# Designing a nanobody against a sesame S-protein homolog

The site on this Sesamum S-protein homolog poses a problem of mixed chemistry. Its strands expose the rings of phenylalanine, tryptophan and histidine beside an arginine, while nearby loops offer charges and backbone hydrogen-bonding groups. A binder must cover the rings without leaving the polar groups stranded.

Target sequence: MRKYEVHVVNNLPERSPSLFVHCASKDQELINSTLSVHADYNWHFTMKFGATTIFFCRFWWGSKDKSFEVFNSKISYLCDWDGEIKDGICAWSVQEDGFYFANQIQPRGLRKMYGWT

Starting nanobody (VHH), 119 residues: QVQLVESGGGLVQAGGSLRLSCAASGSISRILDSGWYRQAPGKQRELVAAIIRSGSTYYADSVKGRFTISRDNAKNTVYLQMNSLKPGDTAVYYCNLDEIYGNKLPEYWGQGTQVTVSS

Predicted structure:
């Protein structure tokens, strides 16, 4: 079994429109509200070998939006997994020009994965 | 296969009101998010309003207090009530929705309905 935690962090400018986030899977409803600037919405789960777990999020910010899988089998390989005692960390930073990913909560060298639509 | 059909568009004087409807037809498993978007000639499509599965709503700043999104789950229909219309609201209005289907999230778009606001 592999353990993961997914983080969605609002790193938008403080004087900007509210960020509204809806995350879900086929079986589970997660955040469905505004997310305050600098807030870290996160959840933990355990995934059996061979299982497919997908979490979707949609983000609305002013007149912009974006929808994507914040966790899937490809993303799981990017998370910080050492195979010993640590959960895989899948951290998303929502920024003015798009969505950045890192395998740690306070990262250096974030990777931009998506832009706004 | 899901098809979305918008209706209720038209020509209206500034300060007037219109109500748009978006009816979903075909086989639908489970709607996750629905929204209204608009596109004026030569501009990018922009969000107007969204409503999620729980019923929570989000609005673009330019329409807050004037537009209201709502949903009738029995009819699989999403509405946009547009009040205090301005010439700047002139655009083609599109509805969209996301459907959870197995481990996939297909997205559907309507063909659009024209809204024209005259001075």
């Amino acid at each position: 079994m592999r353990k993961y935690e997914v983080h969605v962090v609002n790193n938008l400018p403080e004087r900007s429109p509210s960020l509204f986030v809806h995350c879900a899977s086929k079986d589970q409803e997660l955040i469905n509200s505004t997310l305050s600037v600098h807030a870290d919405y996160n959840w933990h789960f355990t995934m059996k070998f061979g299982a497919t777990t997908i979490f979707f999020c949609r983000f609305w910010w002013g007149s912009k939006d974006k929808s994507f899988e914040v966790f899937n089998s490809k993303i799981s390989y990017l998370c910080d997994w050492d195979g010993e005692i640590k959960d895989g960390i899948c951290a998303w930073s929502v920024q003015e020009d798009g969505f950045y990913f890192a395998n740690q909560i306070q990262p250096r060298g974030l990777r931009k994965m998506y832009g706004w639509t | 296969q899901v098809q979305l059909v918008e209706s209720g568009g038209g020509l209206v004087q500034a300060g007037g009101s219109l109500r748009l409807s978006c009816a979903a037809s075909g086989s639908i498993s489970r709607i996750l998010d629905s929204g209204w978007y608009r596109q004026a000639p030569g501009k990018q499509r922009e969000l107007v309003a969204a409503i999620i599965r729980s019923g929570s709503t989000y609005y673009a700043d330019s329409v807050k207090g004037r537009f209201t999104i709502s949903r009738d789950n029995a009819k699989n229909t999403v509405y946009l009530q547009m009040n205090s219309l301005k010439p700047g609201d002139t655009a083609v209005y599109y509805c969209n929705l996301d459907e959870i289907y197995g481990n996939k999230l297909p997205e559907y778009w309507g063909q659009g309905t024209q809204v024209t606001v005259s001075s």

All structures here are predicted, and every outcome comes from comparing computed interfaces, not from measurement. Numbering is sequential along each chain rather than following an antibody scheme. Residues belong to the binder unless marked as the target's. Each variant is built on and compared with the reference, the best design so far.

## 1. Arg30Trp and Asn103Pro

Arg30 in CDR1 hydrogen-bonds to the backbone of target Lys26, and Asn103 in CDR3 rests against target Ile54. This variant is thought to leave the nanobody far less able to bind. Trp30 finds no stable partner and Pro103 only grazes the target, so either lost contact could be responsible.

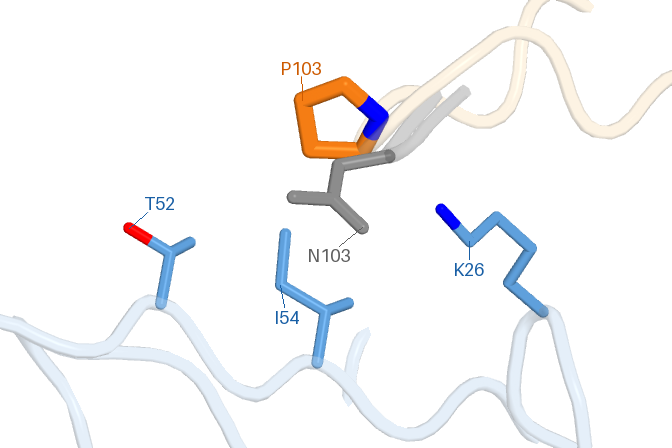
Asn103Pro near target Lys26, Thr52 and Ile54, with the old side chain gray, the new one orange and target residues blue. Throughout, dashed lines are the polar contacts of just the one model drawn; the text follows the consensus of the predictions, so the two can differ.

## 2. Asp98Phe, Gly102Phe, Leu105Ala and Glu107Asp

In CDR3, Asp98 and Glu107 form salt bridges with target Arg58, Gly102 brushes target Lys26, and Leu105 lies on target Phe56. Swapping these in is predicted to give a weaker binder. Phe98 packs against target Arg58 and Ser67, Ala105 keeps its partner, Phe102 has none, and the shorter Asp107 hardly reaches the arginine. Losing both salt bridges is a plausible cost.

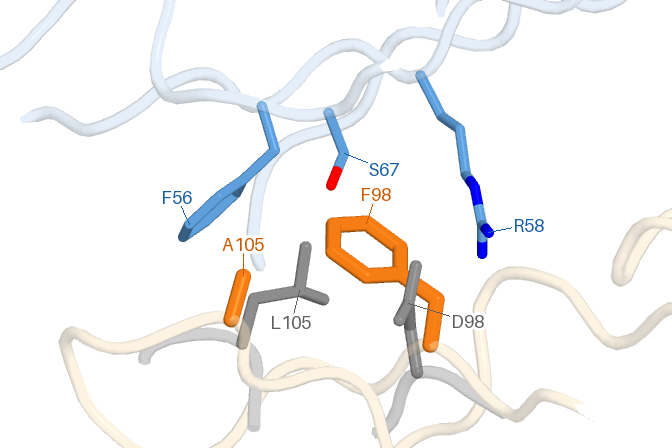
Asp98Phe and Leu105Ala with target Phe56, Arg58 and Ser67.

## 3. Leu32Asn, Arg53Asn, Tyr58Gln and Asp98Glu

Leu32 in CDR1 touches target His22 and Ala24, and Asp98 pairs with target Arg58. In CDR2, Arg53 pairs with target Glu29, while Tyr58 covers target Phe20 and Trp60 and hydrogen-bonds to nearby backbone. With these substitutions, contact should weaken sharply. No reliable bound arrangement emerges, perhaps because polar amides replace two hydrophobic side chains.

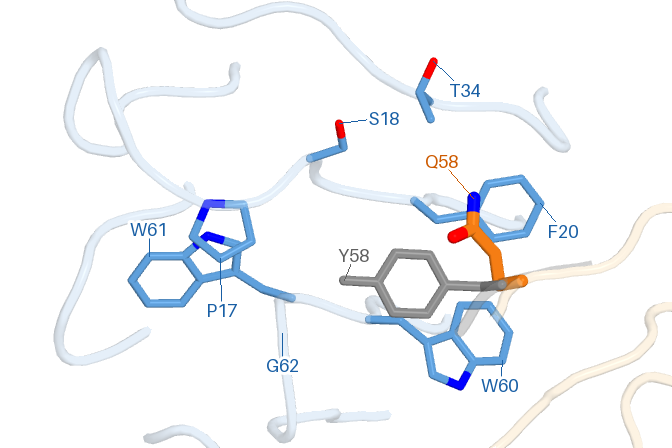
Tyr58Gln with target Ser18, Phe20, Trp60 and Gly62.

## 4. Leu32Gln and Asn103Met

Leu32 sits on target His22 and Ala24, and Asn103 on target Ile54. Per the model, this pair probably impairs recognition severely. The binder cannot be placed with confidence. A polar residue at 32 is again a suspect, though Met103 may share the blame.

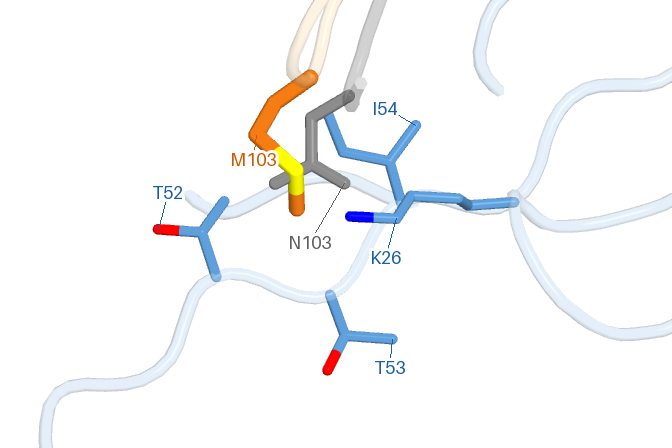
Asn103Met with target Lys26, Thr52, Thr53 and Ile54.

## 5. Ile52Asn and Tyr58Ser

Ile52 in CDR2 contacts target Phe20, His22, Asn32 and Trp60, and Tyr58 shares target Phe20 and Trp60 with it. Predicted binding is greatly impaired, with no dependable pose. Two small polar residues probably cover these aromatic rings poorly.

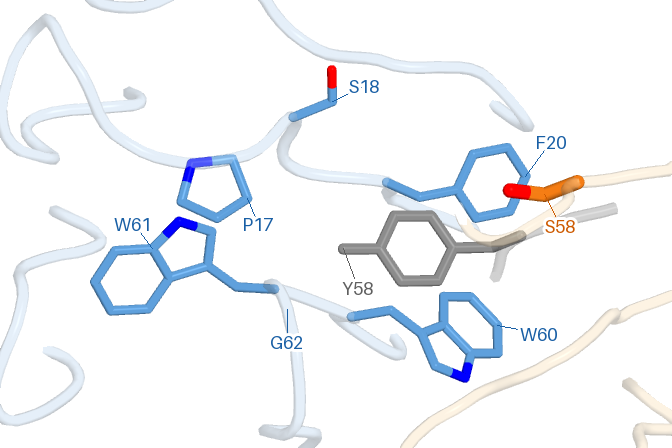
Tyr58Ser with target Ser18, Phe20, Trp60 and Gly62.

## 6. Arg30Asn and Tyr58Leu

Arg30 bonds to the backbone of target Lys26, and Tyr58 to that of target Ser18 and Gly62 while covering the rings. The pair is likely an improvement and becomes the reference. Asn30 keeps its hydrogen bond. Leu58 gives up the tyrosine's bonds but stays on target Phe20 and Trp60, suggesting that nonpolar cover matters more here than the hydroxyl. Arg53 also gains bonds to the backbone of target Ser25 and Lys26. Neither substitution can be credited alone.

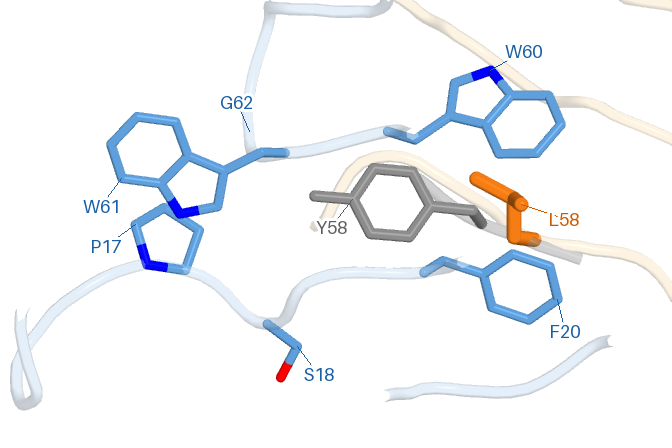
Tyr58Leu with target Ser18, Phe20, Trp60 and Gly62.

## 7. Asn30Met, Asp33Tyr, Ser54Leu and Asn96His

Asn30, Asp33, Ser54 and Asn96 hydrogen-bond to target Lys26, His22, Asn32 and Arg58, respectively. This variant is expected to be much less able to bind. The first three replacements make only packing contacts, and His96 scarcely meets the arginine. The added bulk apparently fails to repay the lost bonds.

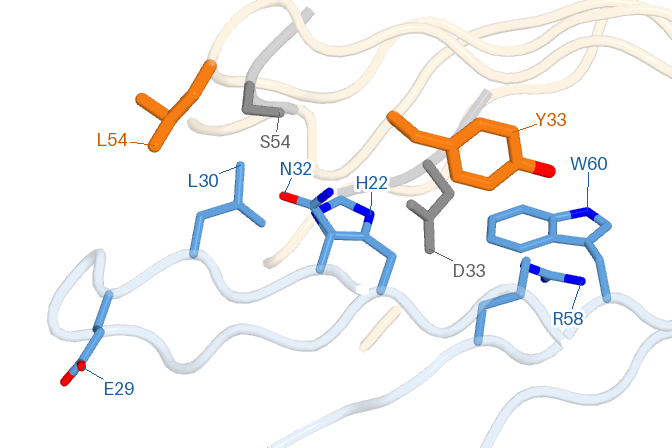
Asp33Tyr and Ser54Leu with target His22, Leu30, Asn32, Arg58 and Trp60.

## 8. Ala50Tyr, Leu58Met, Lys104Phe and Leu105Tyr

Ala50 and Leu58 in CDR2 meet target Trp60, with Leu58 also on target Phe20. Leu105 rests on target Phe56, which Lys104 skims. Swapping these in should leave a far weaker binder. Tyr105 spreads onto target Ile54 and Glu69, but Phe104 finds no partner. Tyr50 stays on target Trp60 while Met58 and Asp33 leave it, possibly through crowding.

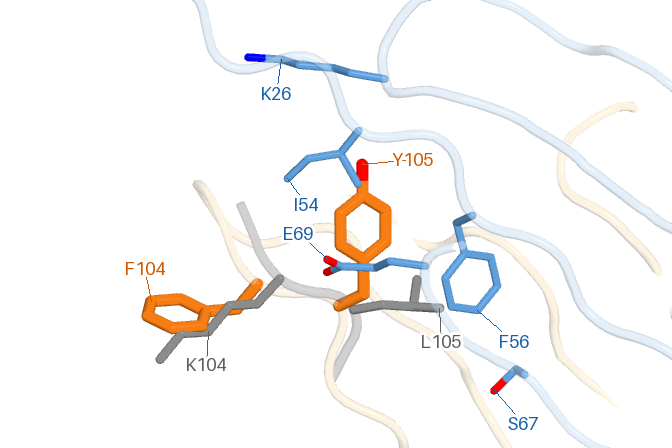
Leu105Tyr and Lys104Phe with target Ile54, Phe56 and Glu69.

## 9. Ile52Phe and Asp98Glu

Ile52 now touches target His22, Asn32 and Trp60, and Asp98 pairs with target Arg58. With these substitutions, contact should persist about unchanged, so the reference stays. Phe52 also reaches target Phe20, and Glu98 keeps the salt bridge while bonding to target Ser67. Asp33 trades its earlier contacts for a salt bridge with target Arg58, so gains and losses may cancel.

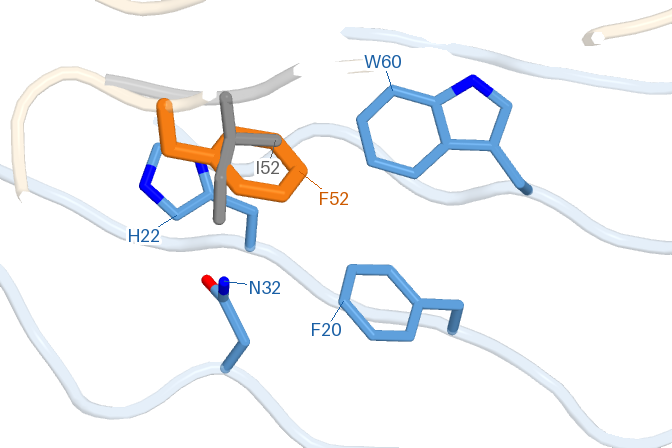
Ile52Phe with target Phe20, His22, Asn32 and Trp60.

## 10. Ile52Pro and Glu107Ser

Ile52 lies on target His22, Asn32 and Trp60. Glu107 pairs with target Arg58 but sits near the like-charged target Asp65. Per the model, recognition probably stays intact, and the reference is unchanged. Pro52 lets go of the tryptophan and Ser107 makes no lasting contact. Relief of repulsion may offset the lost salt bridge.

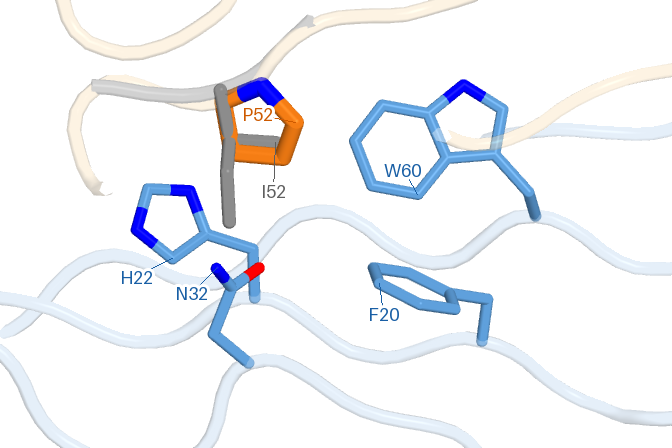
Ile52Pro with target Phe20, His22, Asn32 and Trp60.

## 11. Ile28Leu, Ile52Phe, Gly102Arg and Asn103Asp

Ile28 in CDR1 and Gly102 have no steady partners, Ile52 sits among the target's rings, and Asn103 touches target Ile54. Predicted binding is impaired. Phe52 again reaches target Phe20, Asp103 gains a salt bridge with target Lys26, and Leu28 and Arg102 stay free. Ala50 and Asp33 slip off target Trp60, but the contacts do not clearly explain the decline.

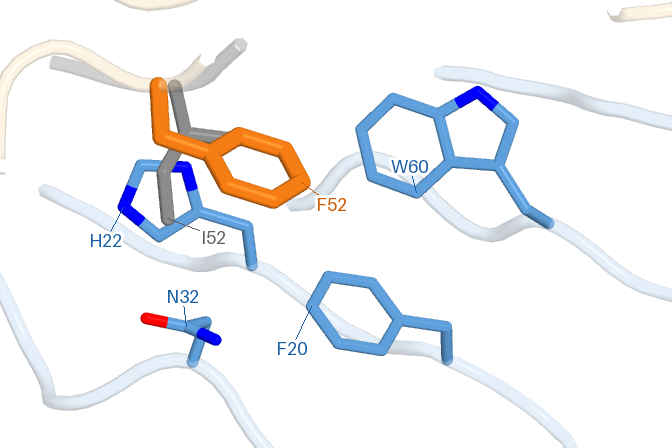
Ile52Phe with target Phe20, His22, Asn32 and Trp60.

## 12. Leu32Met and Arg53Thr

Leu32 touches target His22. Arg53 pairs with target Glu29 and bonds to the backbone of target Ser25, Lys26 and Gln28. The pair is likely a major setback. Met32 extends to target Cys23, Ala24 and Phe56, but Thr53 makes only glancing contact. Threonine, short and uncharged, probably cannot replace the arginine's hold on this loop.

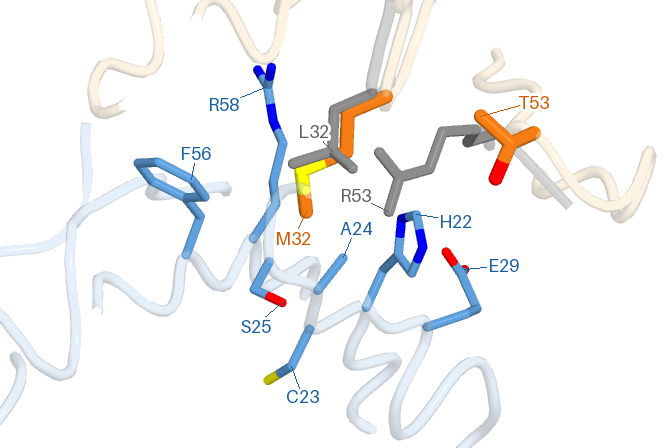
Arg53Thr and Leu32Met with target His22, Ala24, Ser25, Glu29 and Phe56.

## 13. Asp33Glu, Leu58Gly, Asn96Phe and Leu105Tyr

Asp33 and Asn96 bond to target His22 and Arg58, respectively. Leu58 covers target Phe20 and Trp60, and Leu105 covers target Phe56. This variant is thought to be far less able to bind. No trustworthy complex is predicted. Stripping the side chain from 58 is one plausible cause among several.

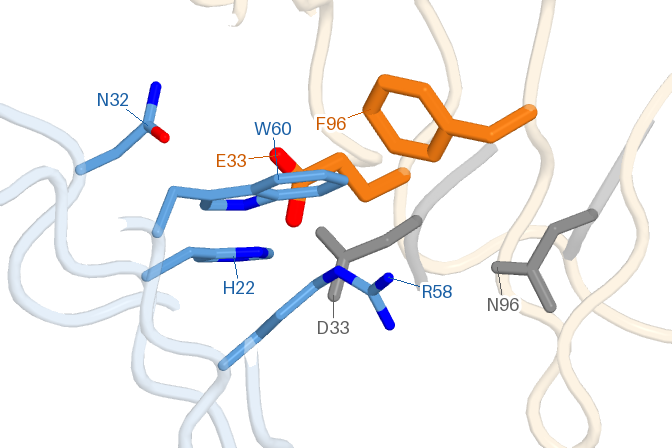
Asp33Glu and Asn96Phe with target His22, Asn32, Arg58 and Trp60.

## 14. Asp33Lys, Ile52Val, Leu105Phe and Glu107Ser

Asp33 and Glu107 flank target Arg58, while Ile52 and Leu105 lie on target Trp60 and Phe56, respectively. Swapping these in is predicted to give a much weaker binder, with no settled pose. Removing two acids and adding a lysine beside the target's arginine may create repulsion.

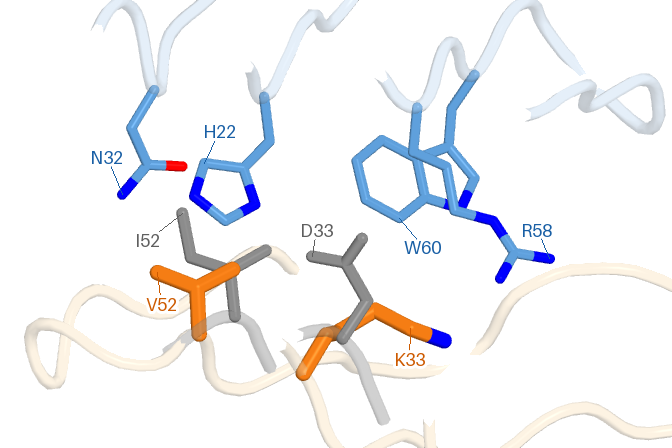
Asp33Lys and Ile52Val with target His22, Asn32, Arg58 and Trp60.

## 15. Asp33Leu and Ile52Phe

Both Asp33 and Ile52 contact target His22 and Trp60, and Asp33 also lies against target Arg58. With this pair, contact should weaken. Phe52 packs as in variant 9, while Leu33 touches only the arginine. Suspicion falls on leucine, which cannot hydrogen-bond through its side chain, though it is not tested alone.

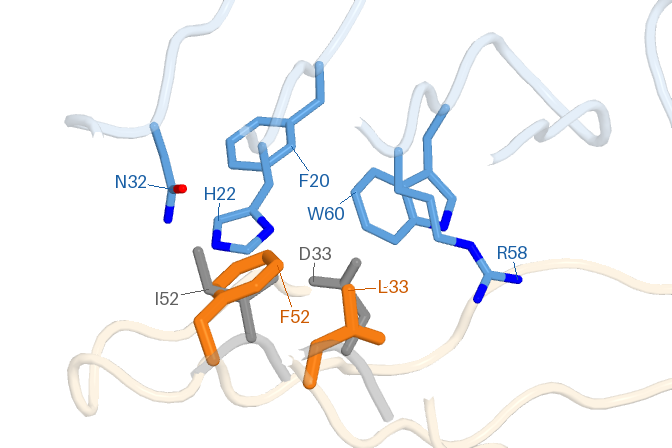
Ile52Phe and Asp33Leu with target Phe20, His22, Arg58 and Trp60.

## 16. Ile28Leu, Ser29Val, Ile52Phe and Asp98Glu

Ile28 and Ser29 in CDR1 have no steady partners, Ile52 sits among the target's rings, and Asp98 pairs with target Arg58. Per the model, this set probably enhances recognition, and it becomes the reference. Phe52 adds target Phe20, Glu98 bonds to target Ser67, and Asp33 takes over the salt bridge. Only Leu28 and Val29 distinguish this from variant 9, yet neither holds the target. They may shape CDR1, but the contacts do not explain the gain.

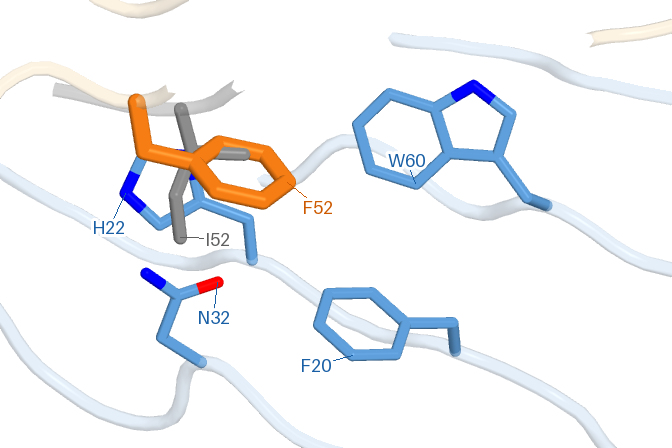
Ile52Phe with target Phe20, His22, Asn32 and Trp60.

## 17. Leu32Phe, Asp33Met, Ser54Lys and Ser56Gln

Leu32 touches target His22 and Asp33 pairs with target Arg58. In CDR2, Ser54 skims target Glu29 and Asn32, and Ser56 bonds to the latter. Predicted binding is preserved, and the reference stays. Phe32 spreads across the strands, Met33 packs against target Arg58 and Trp60, Lys54 meets target Glu29, and Gln56 bonds more extensively to target Asn32. These gains may balance the salt bridges lost at 33 and 53.

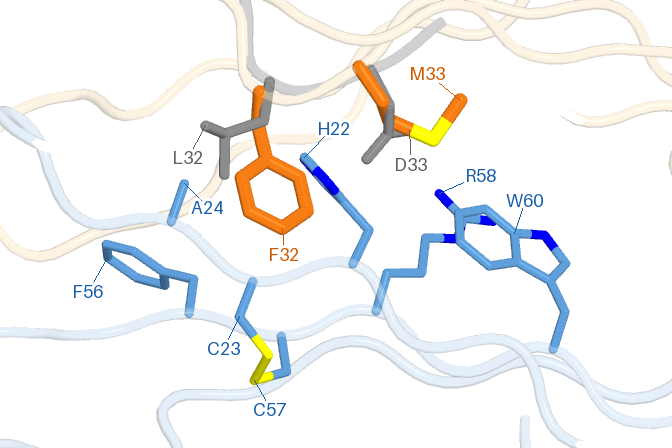
Leu32Phe and Asp33Met with target His22, Ala24, Phe56, Arg58 and Trp60.

## 18. Leu32Ala, Phe52Tyr, Leu58Trp and Asn103Gln

Leu32, Phe52 and Leu58 together cover target His22, Phe20 and Trp60, while Asn103 touches target Ile54. The set is likely a severe setback, and no credible pose emerges. Alanine may leave a gap while the larger rings crowd each other.

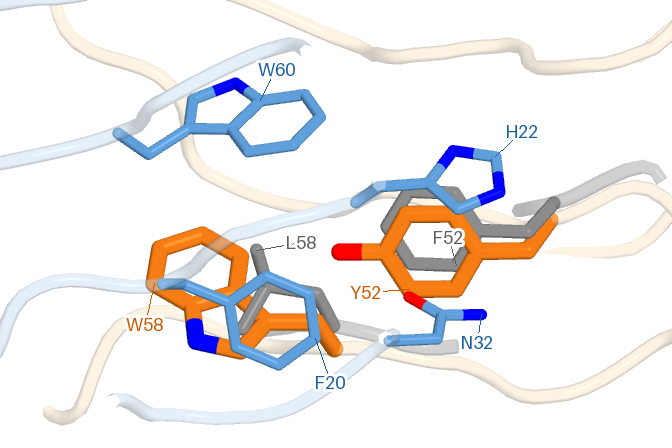
Phe52Tyr and Leu58Trp, laid onto the earlier design's pose, with target Phe20, His22, Asn32 and Trp60.

## What this target wants

The best design is variant 16, carrying Ile28Leu, Ser29Val, Arg30Asn, Ile52Phe, Tyr58Leu and Asp98Glu. Its interface is confidently modelled, and it is predicted to bind far better than the start.

Final sequence: QVQLVESGGGLVQAGGSLRLSCAASGSLVNILDSGWYRQAPGKQRELVAAIFRSGSTLYADSVKGRFTISRDNAKNTVYLQMNSLKPGDTAVYYCNLEEIYGNKLPEYWGQGTQVTVSS

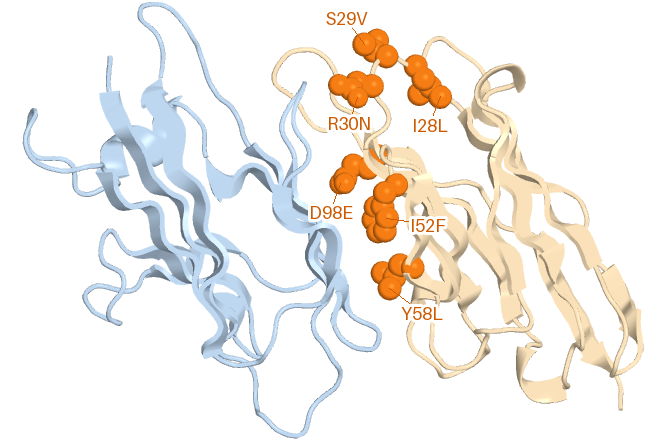
The whole final complex, with the target pale blue, the binder pale orange and side chains that differ from the start as orange spheres.

The predictions favor nonpolar cover over target Phe20, His22 and Trp60, supplied by Phe52, Leu58 and a sizeable hydrophobic residue at 32. Ile100 and Leu105 cover target Phe56. Target Arg58 is well served by acids and hydrogen-bond partners, here Asp33, Glu107, Tyr37 and Asn96, although individual salt bridges can be traded away. The target loop from Ser25 to Glu29 suits the long, basic Arg53 and a hydrogen-bond donor at 30. Leu28 and Val29 are worth keeping together despite their lack of direct contact.

The predictions disfavor small or polar replacements at 32 and 58, a shortened side chain at 53, and a positive charge at 33. Every variant that replaces Asn103 or Leu105 also fares worse. Because substitutions always come in groups, these preferences are inferences, and added contacts alone do not reliably signal a better design.